Designing a minibinder for a Citrobacter ANR family regulator

The target, an ANR family transcriptional regulator from Citrobacter, has this sequence: MKTLAQKMKEQGKMITERAASEERRGNYKTAQVFWLKSTEYPCSEANMHYRNVRADICQRRSQEVSE

The binder, a 94-residue miniprotein, starts from this sequence: MELIRRAAEEGDPEALVRLMEEILEEIREDPSLLESFARVFREIARSPSRRARRNARKGLEALEYIEVMLENGMFGSEEDIEAFLDFVRRIFRR

Predicted complex (target, then binder):
């Protein structure tokens, strides 16, 4: 039996998995969107910091691929 | 190990940052070491030294960051390493 908090944490993790997949594909704008969305979900401080850092990296990389 | 315990007791933030950088490098070569290092930090978190306990808990936070890096496969660029070090500097200076 899962609590609401556990379900929210699991959903946040699924979003990070989607974000990482998009990032590995080079879809940095899409990855950034998912990394930022993941910060709306509860997680540890380490995880939250990681999610914000990846969003920033993806933002910068999306601008570098722009022509 | 005794080097990790000593560093946690002495509490020099820069030494702790260098220690975590070395630990990251070891785990990159052998991801199974993550749990080994976690057990060491958990043991130190039971130390009679309040400073050692505090720094051990911070070390566990740093190991959690490494775990997330491994899970997402994002540990191979200088950018990934520097992001980790920025986090570690932040938590040990907190």
């Amino acid at each position: 039996m899962k609590t609401l908090a556990q379900k929210m944490k699991e959903q946040g993790k699924m979003i990070t998995e989607r974000a990482a997949s998009e990032e590995r594909r080079g879809n940095y704008k899409t990855a950034q969107v998912f990394w930022l969305k993941s910060t709306e979900y509860p997680c540890s401080e380490a995880n939250m910091h990681y999610r914000n850092v990846r969003a920033d990296i993806c933002q910068r990389r999306s601008q570098e691929v722009s022509e | 190990m005794e080097l990790i315990r000593r560093a946690a007791e002495e509490g020099d933030p820069e030494a702790l940052v260098r220690l975590m950088e070395e630990i990251l490098e070891e785990i990159r070569e052998d991801p199974s070491l993550l749990e080994s290092f976690a057990r060491v930090f958990r043991e130190i978190a039971r130390s009679p030294s309040r400073r050692a306990r505090r720094n051990a808990r911070k070390g566990l936070e740093a190991l959690e960051y490494i775990e997330v890096m491994l899970e997402n496969g994002m540990f191979g660029s200088e950018e990934d390493i520097e992001a980790f070090l920025d986090f570690v500097r932040r938590i040990f200076r907190r």

The site on the target is mostly helical. Ala46, His49 and Tyr50 form its middle, with Ser44, Glu45 and Asn47 at one end and the basic Arg54, Arg60 and Arg61 toward the other. Ala20, Glu23, Arg24 and Trp35 lie alongside. The binder faces this surface with its fourth and fifth helices and the loop between them.

All structures and outcomes here are predictions from a model, and none has been checked by experiment. Each design is built on, and compared with, the parent sequence, meaning the best one so far.

Problem: Is methionine in place of Ile91, in the binder's fifth helix, an upgrade?

Solution: No, it is a predicted downgrade. Ile91 has no lasting contact with the target, yet with methionine the model cannot place the binder reliably. The contacts do not explain this, though the branched isoleucine may support the binder's own fold. The parent sequence stays.

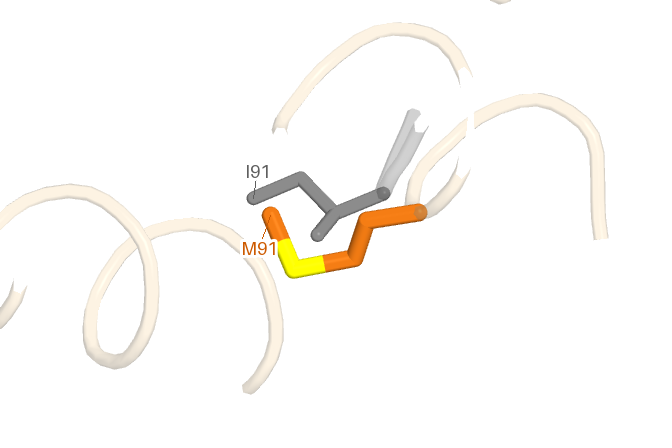
Methionine in place of Ile91, with the old side chain gray and the new one orange; target residues, blue in these close-ups, are too distant to appear here. Dashes in these pictures mark polar contacts in a single prediction; a bond that most other predictions lack is treated as absent in the text.

Problem: Is binding diminished with arginine in place of Glu21, in the binder's second helix?

Solution: No, predicted binding is essentially undiminished. Neither side chain makes sustained contact with the target, which probably explains why even a charge reversal is tolerated. With nothing gained, Glu21 remains.

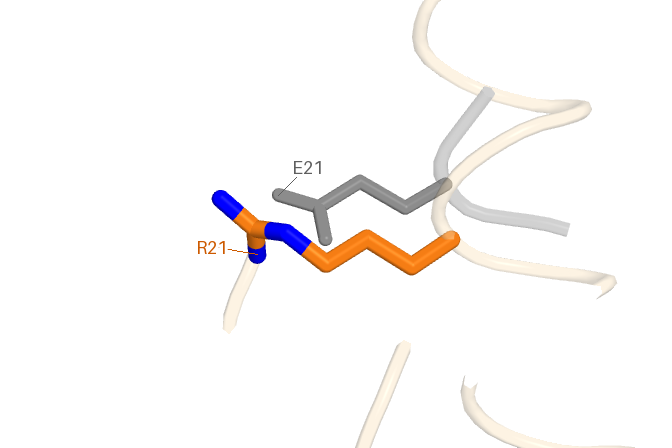
Arginine in place of Glu21, with no target residue near enough to draw.

Problem: Consider proline in place of Glu64, in the binder's fourth helix. Does it raise, lower or preserve binding?

Solution: It lowers predicted binding. Glu64 hydrogen bonds to the target's Ser44 and Asn47 and rests against Ala46, whereas the variant has no dependable bound arrangement. Proline's ring cannot make those bonds, and its missing backbone NH tends to disrupt a helix, so both effects may contribute. The substitution is dropped.

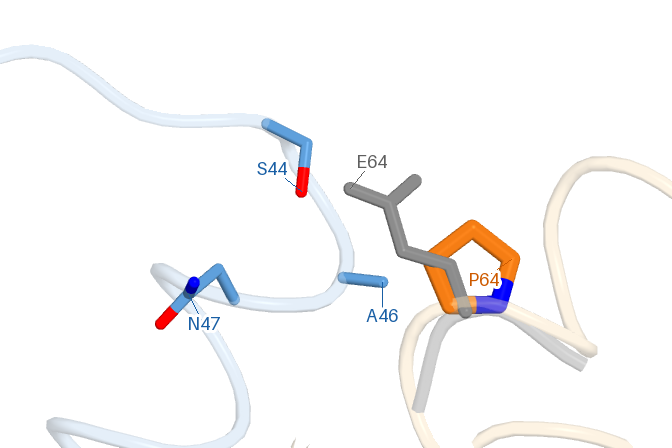
Proline in place of Glu64, beside the target's Ser44, Ala46 and Asn47.

Problem: Can leucine in place of Ala83, in the binder's fifth helix, be regarded as beneficial?

Solution: No, it is modelled as detrimental. Ala83 just brushes the target's His49 and Val53, and with leucine the docking becomes uncertain. A light contact can look like a cavity waiting to be filled, but this space may fit little more than a methyl group. Alanine stays.

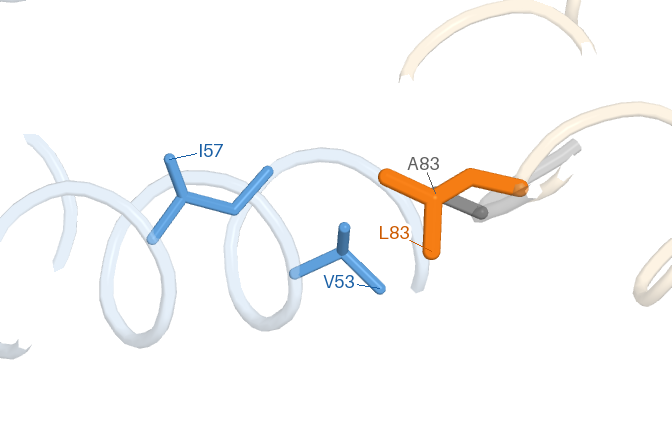
Leucine in place of Ala83, near the target's Val53 and Ile57.

Problem: If we introduce isoleucine in place of Asp80 and tryptophan in place of Ala83, both in the binder's fifth helix, should we expect improvement?

Solution: No, expect a large decline. Asp80 forms a salt bridge with the target's Arg54, which isoleucine cannot do, and tryptophan puts a bulky ring where alanine grazes His49 and Val53. The model finds no convincing complex. Lost charge pairing and crowding are both plausible causes, and this design cannot separate them. Neither substitution is kept.

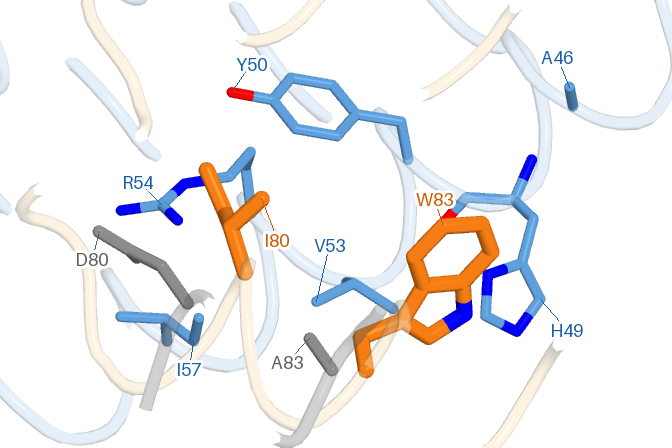
Isoleucine in place of Asp80 and tryptophan in place of Ala83, overlaid on the parent's pose near the target's His49, Tyr50, Val53 and Arg54.

Problem: Is tyrosine in place of the binder's Glu64 an upgrade?

Solution: No, it is a large predicted downgrade, and the binder's placement becomes unreliable. Tyrosine can hydrogen bond, but its hydroxyl sits at the end of a rigid ring. It probably cannot reproduce the way glutamate's carboxylate meets the target's Ser44 and Asn47. Glu64 is retained.

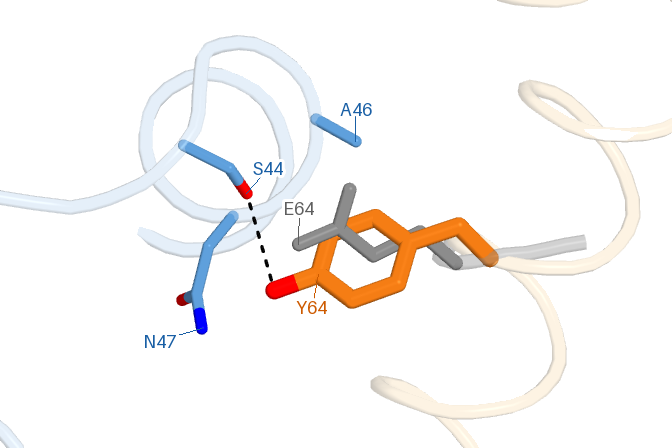
Tyrosine in place of Glu64, beside the target's Ser44, Ala46 and Asn47.

Problem: Is binding diminished with methionine in place of the binder's Ala83?

Solution: Yes, predicted binding is diminished. Alanine's light touch on the target's His49 and Val53 gives way to a complex the model is unsure of. Methionine is more flexible than leucine but also fares poorly, which suggests that size is the difficulty. The parent sequence is unchanged.

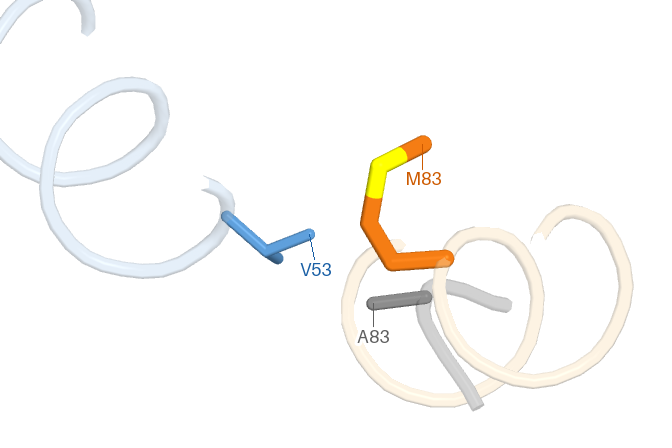
Methionine in place of Ala83, next to the target's Val53.

Problem: Consider asparagine in place of Glu79, in the binder's fifth helix. Does it raise, lower or preserve binding?

Solution: It lowers binding in the model. Glu79 lies against the target's Ile57 and forms salt bridges with Arg60 and Arg61, while the variant settles into no trustworthy position. Asparagine is shorter and neutral, so it probably lacks both the reach and the charge these arginines favor. Glutamate stays.

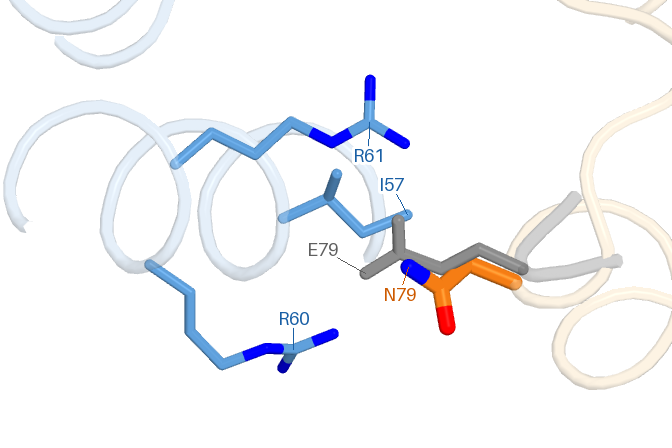
Asparagine in place of Glu79, with the target's Ile57, Arg60 and Arg61.

Problem: Can threonine in place of Arg90, in the binder's fifth helix, be regarded as beneficial?

Solution: No, it is predicted to be inconsequential. Arg90 only skims the target's His49, and threonine loses that touch. Elsewhere the binder's Tyr65 gains contact with the target's Ala46, and its Phe87 with Glu45, without a net benefit. Position 90 seems peripheral, and threonine is not adopted.

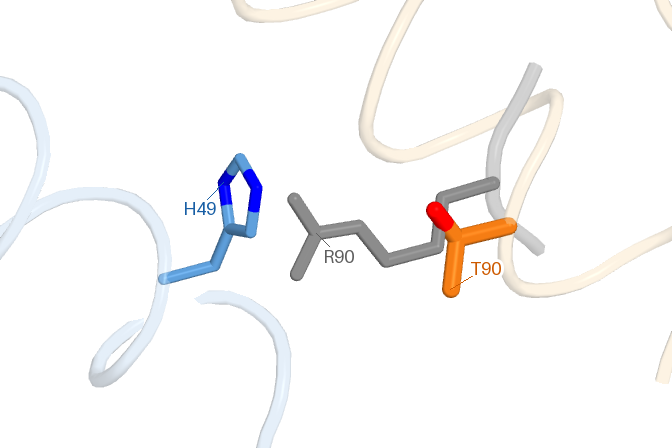
Threonine in place of Arg90, near the target's His49.

Problem: If we introduce alanine in place of Val68 and leucine in place of Asn72, both in the binder's fourth helix, should we expect improvement?

Solution: No, expect no meaningful change. Alanine still meets the target's Tyr50, as valine does. Leucine keeps asparagine's contacts with Ala20 and Tyr50 and the backbone hydrogen bond to Arg24, and also reaches Thr16, Glu17 and Trp35. Wider contact need not make a better design, although the two substitutions could be offsetting each other. Both are set aside.

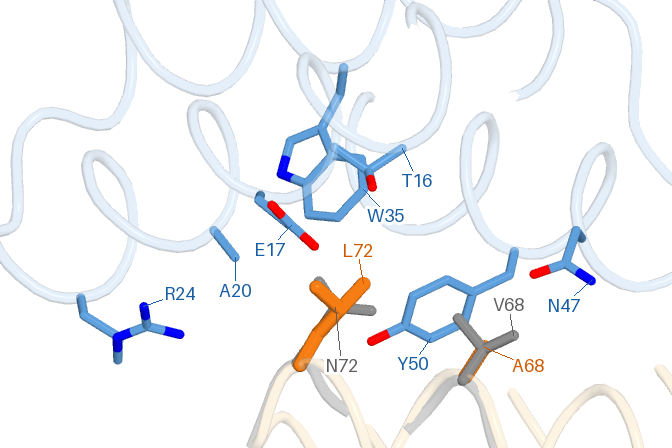
Alanine in place of Val68 and leucine in place of Asn72, among the target's Thr16, Glu17, Ala20, Arg24, Trp35 and Tyr50.

Problem: Is histidine in place of Arg94, the binder's last residue, an upgrade?

Solution: No, it is a computed downgrade. Arg94 forms a salt bridge with the target's Glu45, and with histidine the binding arrangement is in doubt. Histidine is shorter and mostly uncharged at neutral pH, so it is probably a poor partner for that glutamate. Arginine remains.

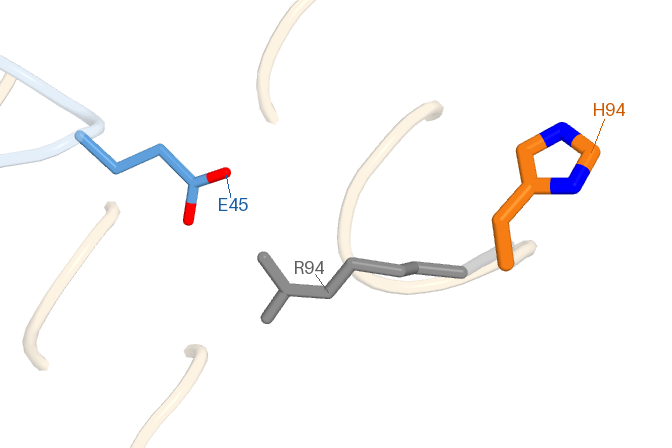
Histidine in place of Arg94, near the target's Glu45.

Problem: Is binding diminished with asparagine in place of the binder's Val68?

Solution: No, predicted binding is enhanced. Asparagine keeps valine's contact with the target's Tyr50 and adds a hydrogen bond to Asn47. The neighbors adjust too: the binder's Asn72 trades packing against Tyr50 for a hydrogen bond to it and loses its backbone bond to Arg24, while Met69 eases away from Tyr50. The gain plausibly comes from an amide that satisfies a polar partner while still covering the ring. This design becomes the parent sequence.

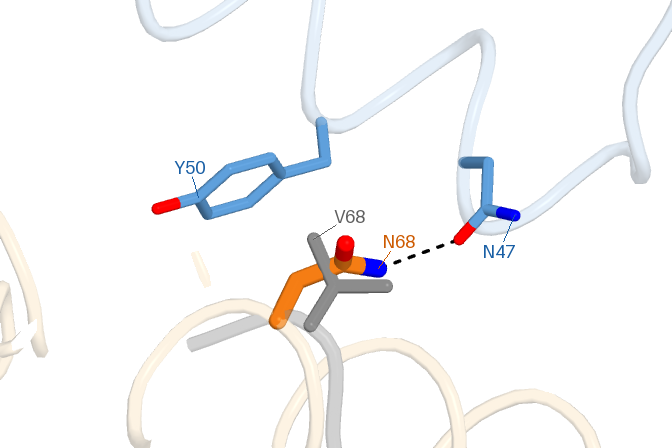
Asparagine in place of Val68, with the target's Asn47 and Tyr50.

Problem: Consider arginine in place of Met69, in the binder's fourth helix. Does it raise, lower or preserve binding?

Solution: It lowers predicted binding sharply. Met69 now only grazes the target's Tyr50, yet arginine leaves the model without a credible complex. So faint a contact does not explain the loss. Arginine may disturb the binder's own packing, or bring positive charge too close to an arginine-rich site. Met69 stays.

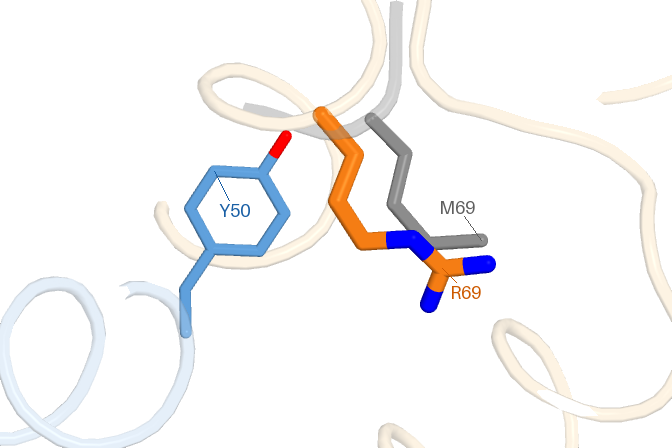
Arginine in place of Met69, near the target's Tyr50.

Problem: Can aspartate in place of the binder's Asn72 be regarded as beneficial?

Solution: Yes, it is predicted to be highly beneficial. Aspartate keeps the contact with the target's Ala20 and the hydrogen bond to Tyr50, and restores packing against Tyr50 and the backbone bond to Arg24. The binder's Asn68 also gains a backbone hydrogen bond with Tyr50, and Glu64 settles against Asn47. Since the two side chains are nearly the same shape, charge is the likely cause: a carboxylate is a strong acceptor for a tyrosine hydroxyl and may suit the vicinity of Arg24. Asp72 joins Asn68 in the parent sequence.

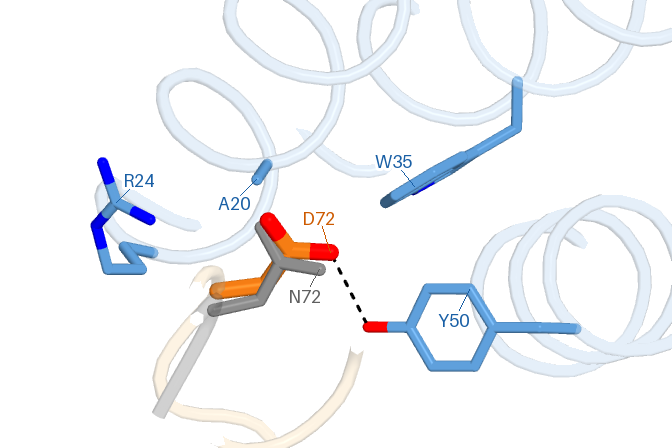
Aspartate in place of Asn72, with the target's Ala20, Arg24, Trp35 and Tyr50.

Problem: If we introduce lysine in place of the binder's Arg90, should we expect improvement?

Solution: No, expect much the same binding. Both side chains are long and positive, and both make only glancing contact with the target's His49. As with threonine, the position appears tolerant. The parent sequence stands.

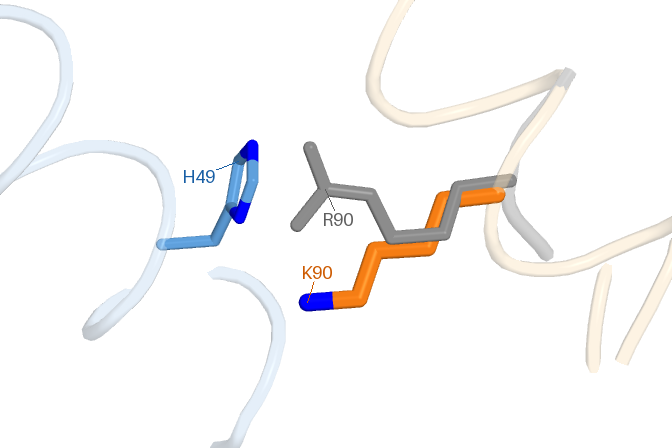
Lysine in place of Arg90, near the target's His49.

Problem: With Asn68 and Asp72 now in the binder, is proline in place of Glu64 an upgrade?

Solution: No, it is again a predicted downgrade. This time the model does place the binder, showing that the hydrogen bonds to the target's Ser44 and Asn47 are gone and that proline only brushes Ala46 and Asn47. The improved neighbors may hold the complex together, but apparently cannot make up for the glutamate. Glu64 stays.

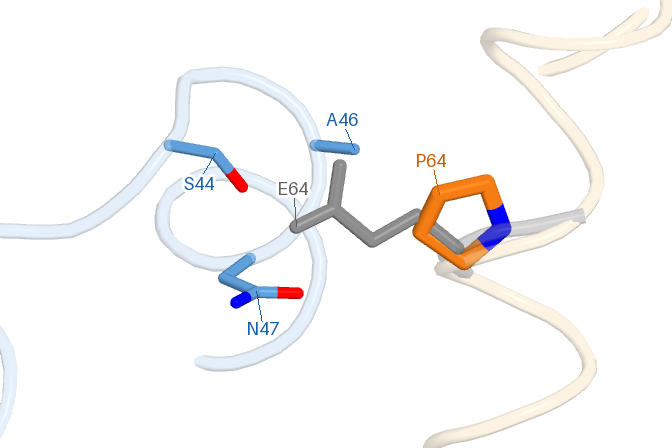
Proline in place of Glu64 in the current parent sequence, beside the target's Ser44, Ala46 and Asn47.

Problem: Is binding diminished with alanine in place of Glu61, in the binder's fourth helix, together with lysine in place of Arg90?

Solution: No, predicted binding is enhanced. Glu61 sits close to the target's Glu45, pairing negative with negative, whereas alanine carries no charge and lightly touches Ala46. Lys90 skims His49 just as arginine does. Because lysine alone makes little difference to this same parent sequence, the gain most likely comes from Ala61 relieving the repulsion. Both substitutions are carried forward.

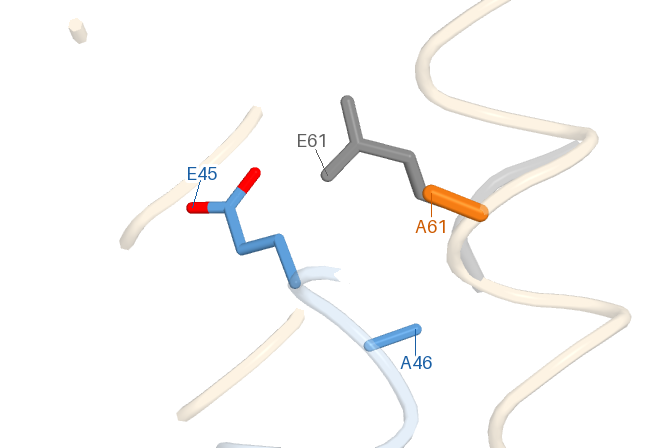
Alanine in place of Glu61, with the target's Glu45 and Ala46.

The best design carries Ala61, Asn68, Asp72 and Lys90, and is predicted to bind far better than the starting design, with a confidently modelled interface. Its sequence is: MELIRRAAEEGDPEALVRLMEEILEEIREDPSLLESFARVFREIARSPSRRARRNARKGLAALEYIENMLEDGMFGSEEDIEAFLDFVRKIFRR

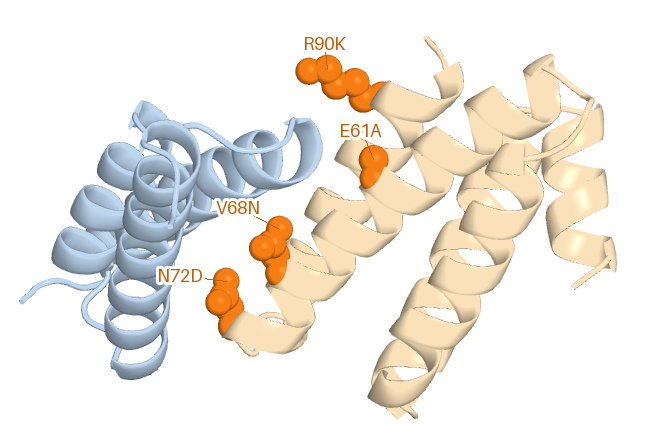
The final complex, with the target pale blue, the binder pale orange and the side chains that differ from the start as orange spheres.

For this target, the predictions favor a polar face on the binder's fourth helix: glutamate at 64 for the target's Ser44 and Asn47, asparagine at 68 for Asn47 and Tyr50, and aspartate at 72 for Tyr50 and the region around Arg24. They also favor matched charges, with the binder's Glu79 facing Arg60 and Arg61, Arg94 facing Glu45, and a small neutral residue at 61. The binder's Asp80 pairs with Arg54, though it is never changed alone.

Other binder residues contribute in the final model without having been varied. Tyr65 and Phe87 together cover the target's Ala46, His49 and Tyr50, and Met74 lies against Ala20, Glu23 and Arg54. Glu71 forms a salt bridge with Lys13, and Ser77 hydrogen bonds to Arg61.

The predictions argue against bulk at binder position 83, proline or tyrosine at 64, an acid at 61, arginine at 69 and methionine at 91, while positions 21 and 90 tolerate the substitutions tried. Overall, they favor well-placed hydrogen bonds and complementary charge over larger hydrophobic side chains.